A nanobody against phosphoheptose isomerase

One glutamate stood out on a helix of our target, phosphoheptose isomerase, because the starting nanobody ringed it with hydroxyl groups. Beside it lay more acidic residues and a patch of leucine and methionine. Every structure and outcome here was computed, not measured.

The target was: MSKIIYVDIDETICYYDEPLEDFNYALAKPNHEAIELMNEMYDLGNTIIYWTARGTITGIDWYDLTKSQFKEWGVKYHDLRMGKPAYDLFICDKTKRMDELV

The starting nanobody was: EVQLLESGGGEVQPGGSLRLSCAASGFTVGTSAMSWYRQAPGKQREWVSTIYSAGSIGYAESVKGRFTISRDNAKNTLYLQMSSLRAEDTAVYYCATLKIDFDDDDFDYRYYWGQGTLVTVKP

Predicted structure:
């Protein structure tokens, strides 16, 4: 029952209408289906940790913006961690893509 | 088989009220997050409100204070009480439920959607 779940932010619980230029994360729009899933998992007793590559390449601190977006979107979480490595592809035995809806 | 059937849509004057119902079968309403979404003509589907299995509730900012989500577990039914309706609330309203299955190392989830019920707020 109680799982530790790390969750990405961009293209996971939020999306953009246009390709992101200049890392303008203020343009993110909430994906409420994804947020509902993660909030329900939070309520069921799982540990929900958001981990983001926002600012990893540029060194810009996006923590306050991200936290404000979480408050606005109604995101429940235990921790918000910056510093996720920037990668093109992640291959892992414990992973799930948010866009896999049934 | 999970099924959701919306009802209660219709035409209403601005400032009016409607109560939408979503009859559920194939699962118990209180065991899943349940939500209302809406889609106006030519627009993308938009989140309206959620009641989570543990009972917490969220609302989209555009409906906060005007709409109330609720459920009646004995009748296995989700409701949306809509008041102070505006022309921009005109849409097809969909009931949805999120089912999550956990196992040892993973989980699966699936949304189930109703067919929708049309709400028209006259200009």
């Amino acid at each position: 029952m109680s799982k530790i779940i790390y969750v990405d932010i961009d293209e996971t619980i939020c999306y953009y209408d246009e390709p992101l230029e200049d890392f303008n994360y203020a343009l993110a729009k909430p994906n409420h289906e994804a947020i509902e899933l993660m909030n329900e998992m939070y309520d069921l007793g799982n540990t929900i940790i958001y981990w983001t590559a926002r600012g990893t390449i540029t060194g810009i601190d996006w923590y306050d913006l991200t936290k404000s977006q979480f408050k606005e979107w109604g995101v429940k979480y235990h921790d918000l961690r910056m510093g996720k490595p920037a990668y093109d592809l992640f291959i892992c035995d414990k992973t799930k893509r948010m866009d896999e809806l049934v | 088989e999970v099924q959701l059937l919306e009802s209660g849509g219709g035409e209403v004057q601005p400032g009016g009220s409607l109560r939408l119902s979503c009859a559920a079968s194939g699962f118990t309403v209180g065991t899943s997050a349940m939500s209302w979404y809406r889609q106006a003509p030519g627009k993308q589907r938009e989140w309206v409100s959620t009641i989570y299995s543990a009972g917490s509730i969220g609302y989209a900012e555009s409906v906060k204070g005007r709409f109330t989500i609720s459920r009646d577990n004995a009748k296995n039914t989700l409701y949306l009480q809509m008041s102070s309706l505006r022309a921009e609330d005109t849409a097809v309203y969909y009931c949805a439920t999120l089912k999550i299955d956990f196992d040892d190392d993973d989980f699966d989830y699936r949304y189930y959607w109703g067919q929708g019920t049309l709400v028209t707020v006259k200009p």

Numbering ran sequentially along each chain, without an antibody scheme. That glutamate was the target's Glu36, and the hydroxyls came from binder Ser35, Tyr37, Thr50 and Tyr111. Each variant was built on, and compared with, the best design so far, its parent.

With Y52N/S56N/I100P/F107S, predicted affinity fell sharply. In the parent, Tyr52 and Ser56 had hydrogen-bonded to the target, while Ile100 and Phe107 covered its Leu37 and Met41. The variant had no reliable pose, and although losing hydrophobic cover probably hurt, no single swap could be blamed.

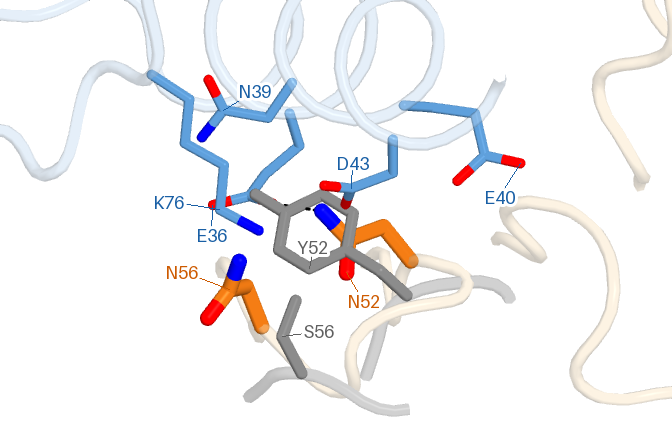
Y52N/S56N, with old side chains gray, new ones orange, and target residues including Asn39, Asp43 and Lys76 blue. Throughout, dashed lines are the polar contacts of just the one model drawn; the text goes by what most predictions agree on, which may be fewer bonds.

The prediction for S35H/Y52R/D106E/R110F was a large setback. The parent's Ser35, Tyr52 and Asp106 had made polar contacts with target Glu36, Asn39 and Lys96, respectively. Arginine might seem suited to an acidic helix, but this combination could not be placed with confidence.

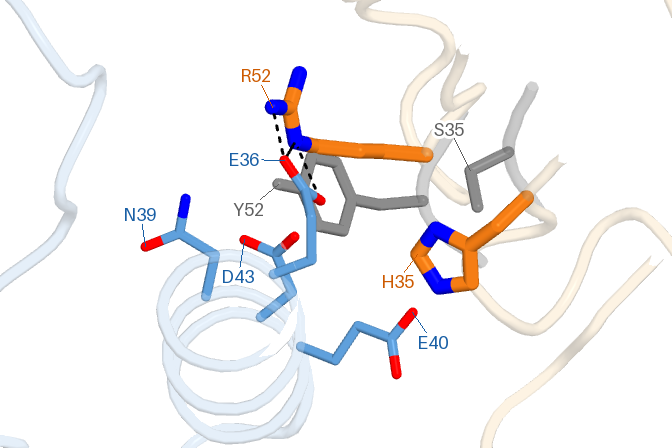
Y52R/S35H beside target Glu36, Asn39, Glu40 and Asp43.

When A54I/F102W was applied, modelled binding persisted about unchanged. Binder Ile54 touched target Asp43, as alanine had, and the tryptophan reached beyond target Met41 to Lys3 and Ile5. A wider footprint brought no evident gain, so the parent stayed.

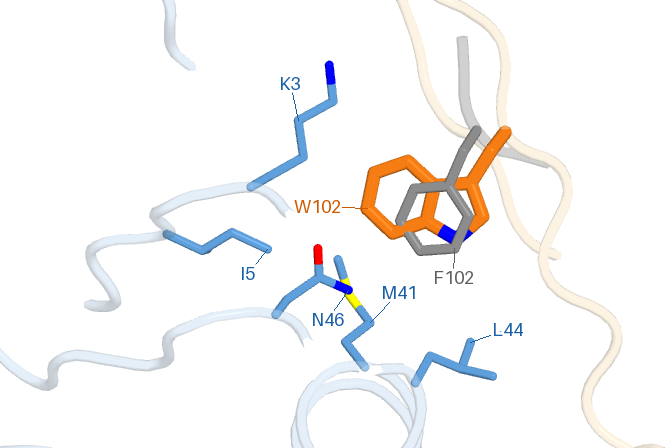
F102W among target Lys3, Ile5, Met41 and Leu44.

What A54I alone produced was essentially unaltered predicted binding. The larger side chain still rested on target Asp43. Binder Ser56 lost its hydrogen bond to that aspartate while Trp47 gained one to target Glu36, perhaps an even trade. The swap was set aside.

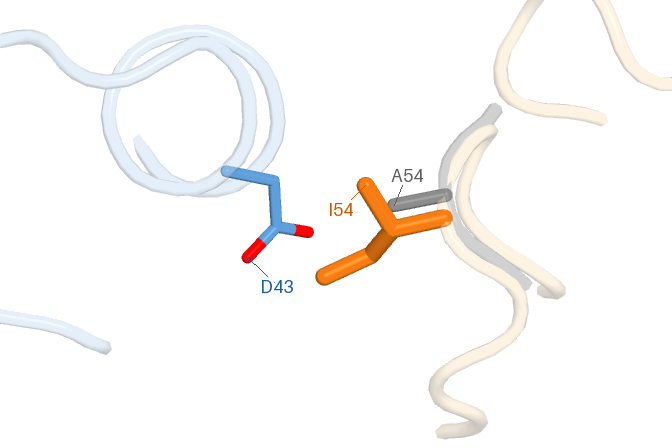
A54I beside target Asp43.

Carrying F107D/Y111S, the binder was predicted to hold far more weakly than its parent. Its Phe107 had covered target Leu37 and Met41, and its Tyr111 had bonded to target Glu33 and Glu36. No dependable pose emerged; putting a charge against a greasy patch was one plausible cause.

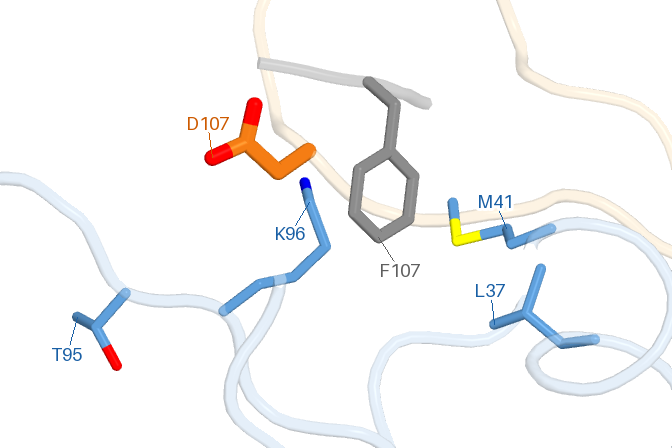
F107D laid onto the parent's pose, near target Leu37, Met41 and Lys96.

With L98Y, computed affinity dropped steeply. Binder Leu98 had sat against target Leu37, and this swap alone left the complex uncertain. The spot probably lacked room for an aromatic ring.

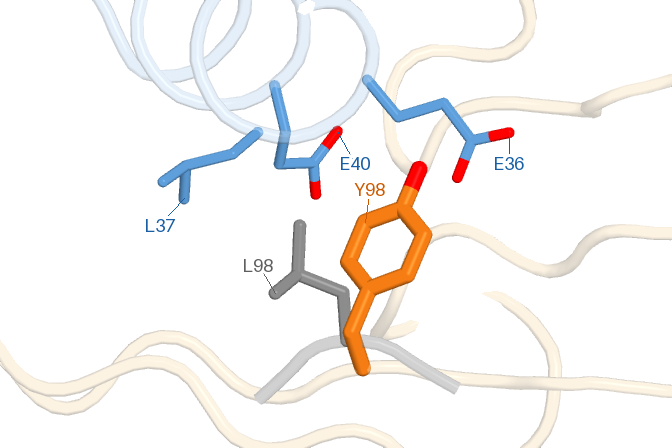
L98Y beside target Glu36, Leu37 and Glu40.

The prediction for Y111N was a neutral change, and it was not kept. The binder's tyrosine had hydrogen-bonded to target Glu36 and the backbone of Glu33, whereas asparagine only grazed Glu33. Those bonds were apparently dispensable.

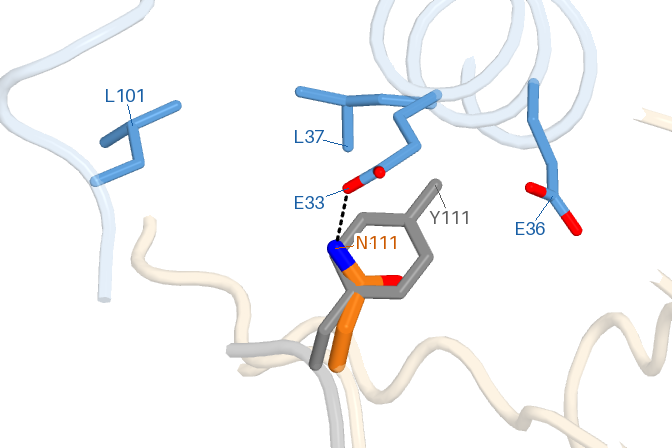
Y111N near target Glu33, Glu36, Leu37 and Leu101.

When S32V/Y52A was applied, modelled binding weakened greatly, leaving no trustworthy pose. Binder Ser32 had hardly reached the target, while Tyr52 lay across target Glu36, Asn39 and Glu40. Losing the ring was the likelier cause, though it was not tested alone.

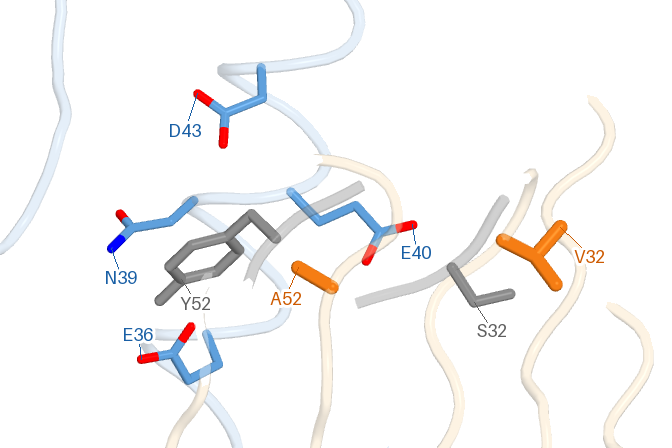
Y52A/S32V beside target Glu36, Asn39, Glu40 and Asp43.

What S56K produced was weaker predicted binding. The binder's serine had hydrogen-bonded to target Asp43 and Lys76. Lysine gave up those bonds and lay against Lys76, where the like charges presumably repelled.

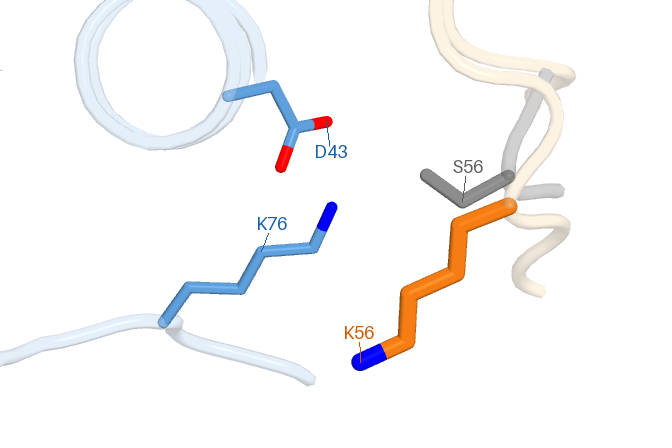
S56K near target Asp43 and Lys76.

Carrying A54I/D108T, the binder formed a stronger predicted interaction, and became the new parent. Its Ile54 behaved as before, and since A54I alone had been neutral, D108T appeared to make the difference. Aspartate had brushed target Lys96, and threonine brushed Leu101 and Val102 instead. Shedding charge near those hydrophobic residues may have helped, but such faint contacts explained little.

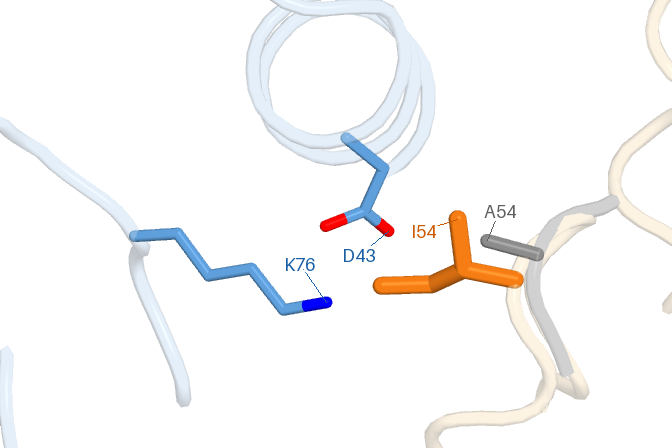
A54I near target Asp43 and Lys76.

With A33V, predicted affinity rose, and the swap was carried forward. Valine stayed against target Glu40 but lost alanine's backbone hydrogen bond to it, and binder Asp106 lost its salt bridge to target Lys96. Binder Leu98 now also touched target Glu36, so a snugger fit along the helix may have outweighed the losses.

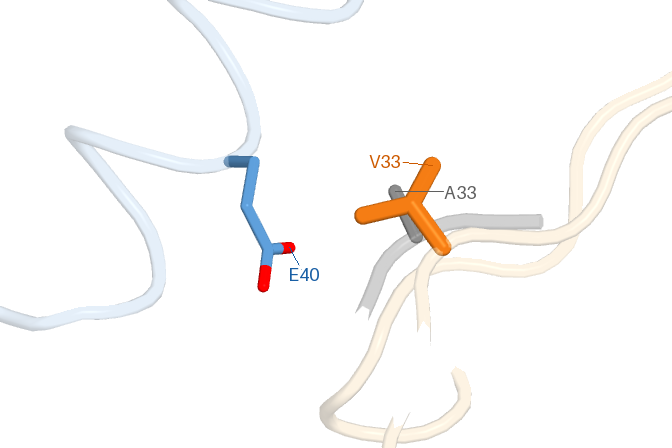
A33V beside target Glu40.

The prediction for Y52E/Y109V was a severe setback. Binder Glu52 traded the ring's contacts for a salt bridge with target Lys76, but also approached the like charge of Asp43. Binder Val109 still touched target Leu37 and Leu101, yet lost Val102 and the backbone hydrogen bond to Leu101. Either swap could have done the damage.

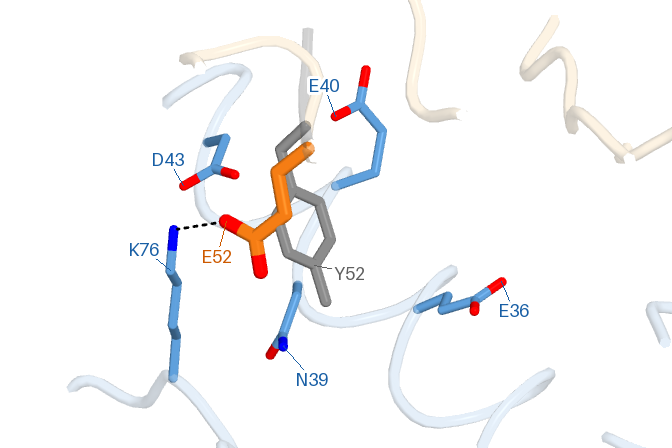
Y52E among target Glu36, Asn39, Asp43 and Lys76.

When S53H/K99Q/D106G/Y111F was applied, modelled binding strengthened, giving a new parent. Binder His53 hydrogen-bonded to target Glu40, as serine had, and also lay against Glu40, Asp43 and Leu44. Binder Phe111 rested on target Glu33 and Glu36 without tyrosine's hydrogen bonds, while binder positions 99 and 106 made no lasting contact before or after. The histidine's broader reach was an attractive explanation, but no variant isolated it.

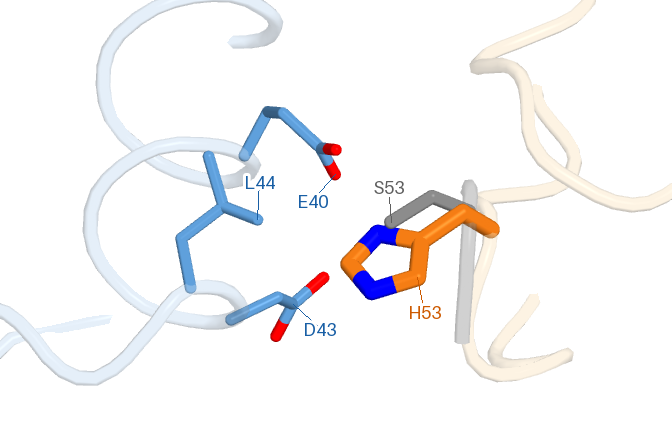
S53H beside target Glu40, Asp43 and Leu44.

Carrying T50P/L98R, the binder had a far weaker predicted interaction and no credible pose. Proline removed the hydroxyl that had bonded to target Glu36 and may have distorted the binder's strand. Arginine brought bulk and charge where leucine had met target Leu37.

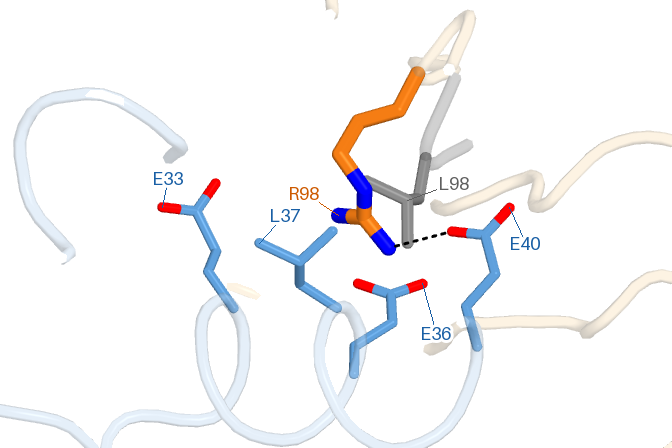
L98R near target Glu33, Glu36, Leu37 and Glu40.

With I54Q, computed affinity fell. Glutamine kept isoleucine's contact with target Asp43 and even added a hydrogen bond to its backbone, so the contacts did not explain the loss.

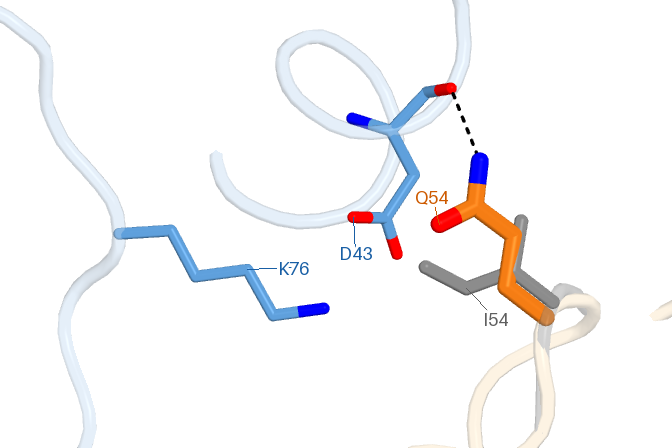
I54Q near target Asp43 and Lys76.

The prediction for Y52R/L98F/T108S/F111W was a major setback, with the binder's placement unresolved. The swaps altered side chains that had met target Asn39, Leu37, Leu101 and Glu33, respectively. An aromatic at binder position 98 recalled L98Y, although the causes could not be separated.

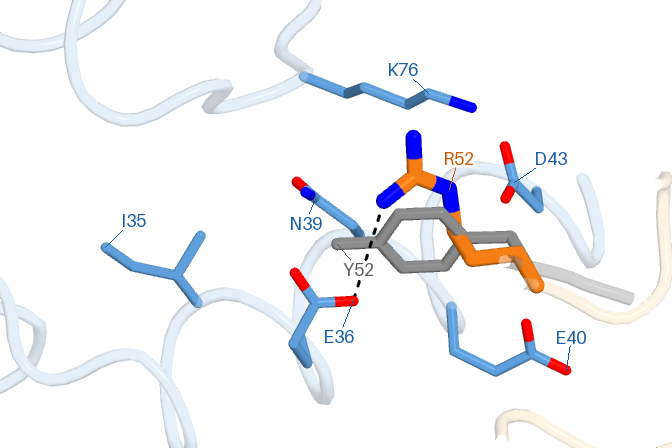
Y52R among target Glu36, Asn39, Glu40 and Asp43.

When S35F/S56Y/F107L/F111L was applied, modelled binding weakened drastically, and no pose was convincing. Rings replaced the small serines that had bonded to target Glu36 and Lys76, while leucines replaced rings lying on target Met41 and Glu33. Crowding and lost packing were both possible.

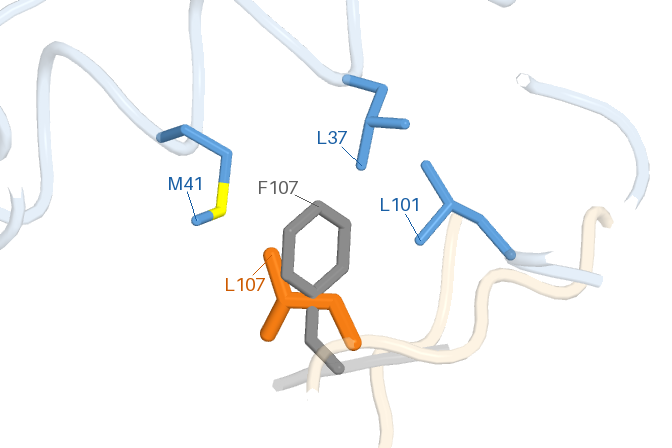
F107L laid onto the parent's pose, near target Leu37, Met41 and Leu101.

What Y52F/T108D produced was much weaker predicted binding, again without a reliable pose. Phenylalanine lacked the hydroxyl of binder Tyr52, which had hydrogen-bonded to target Asn39. Aspartate restored a charge where binder Thr108 had come to rest on target Leu101. Both modest changes may have mattered.

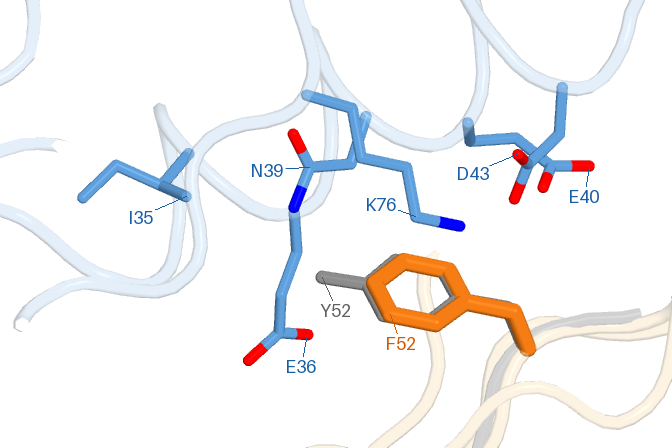
Y52F laid onto the parent's pose, near target Glu36, Asn39 and Glu40.

Carrying Y109K, the binder was predicted to hold far more weakly than its parent. Lysine kept tyrosine's contacts with target Leu37 and Leu101, including the backbone hydrogen bond, but lost Val102, and binder Thr108 came away from target Leu101. A flexible, charged chain was probably a poor substitute for a ring on this hydrophobic surface.

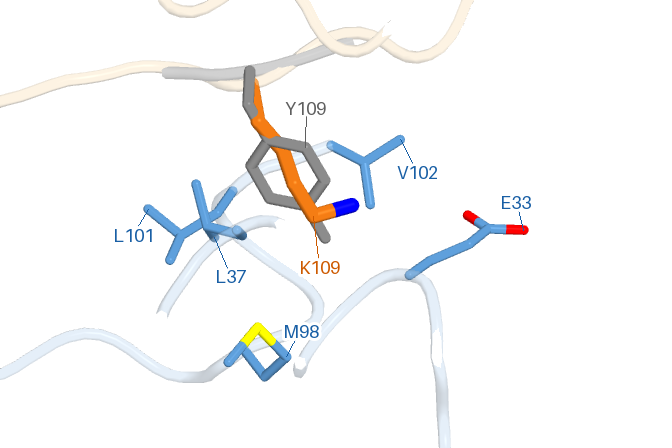
Y109K among target Leu37, Met98, Leu101 and Val102.

The best design overall carried A33V/S53H/A54I/K99Q/D106G/D108T/Y111F. It had a confidently modelled interface and was predicted to bind far better than the start.

Its sequence was: EVQLLESGGGEVQPGGSLRLSCAASGFTVGTSVMSWYRQAPGKQREWVSTIYHIGSIGYAESVKGRFTISRDNAKNTLYLQMSSLRAEDTAVYYCATLQIDFDDDGFTYRFYWGQGTLVTVKP

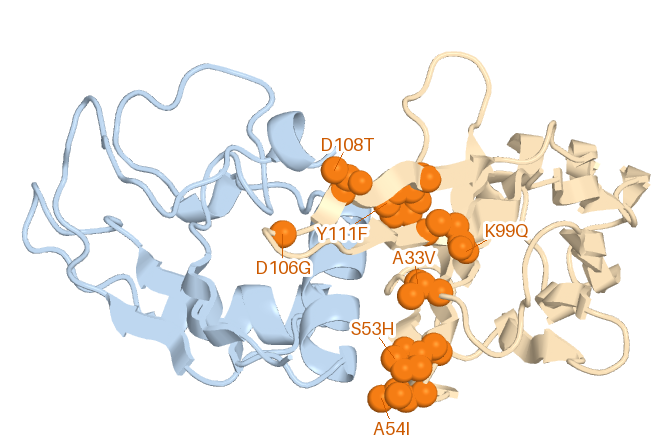
The final complex, with the target pale blue, the binder pale orange, and side chains that differ from the start as orange spheres.

So what did this target want? Along its acidic helix, the predictions favored uncharged hydrogen-bond donors, with binder Ser35, Tyr37, Trp47 and Thr50 around target Glu36, and binder Tyr52 at target Asn39. Every variant replacing that tyrosine fared far worse, though always alongside other swaps. Near target Glu40 and Asp43, the favored binder packed with Val33, His53 and Ile54, and it offered a small Ser56 to target Lys76.

Over the target's hydrophobic Leu37, Met41, Leu44, Leu101 and Val102, the predictions favored a matching surface from the binder's CDR3 loop: aliphatic Leu98 and Ile100, aromatic Phe102, Phe107 and Tyr109, and uncharged Thr108. Binder position 111 was more forgiving. The things to avoid in the binder were extra bulk at 98, positive charge at 56, and charge against the hydrophobic patch. An added hydrogen bond or salt bridge was no guarantee of better predicted binding.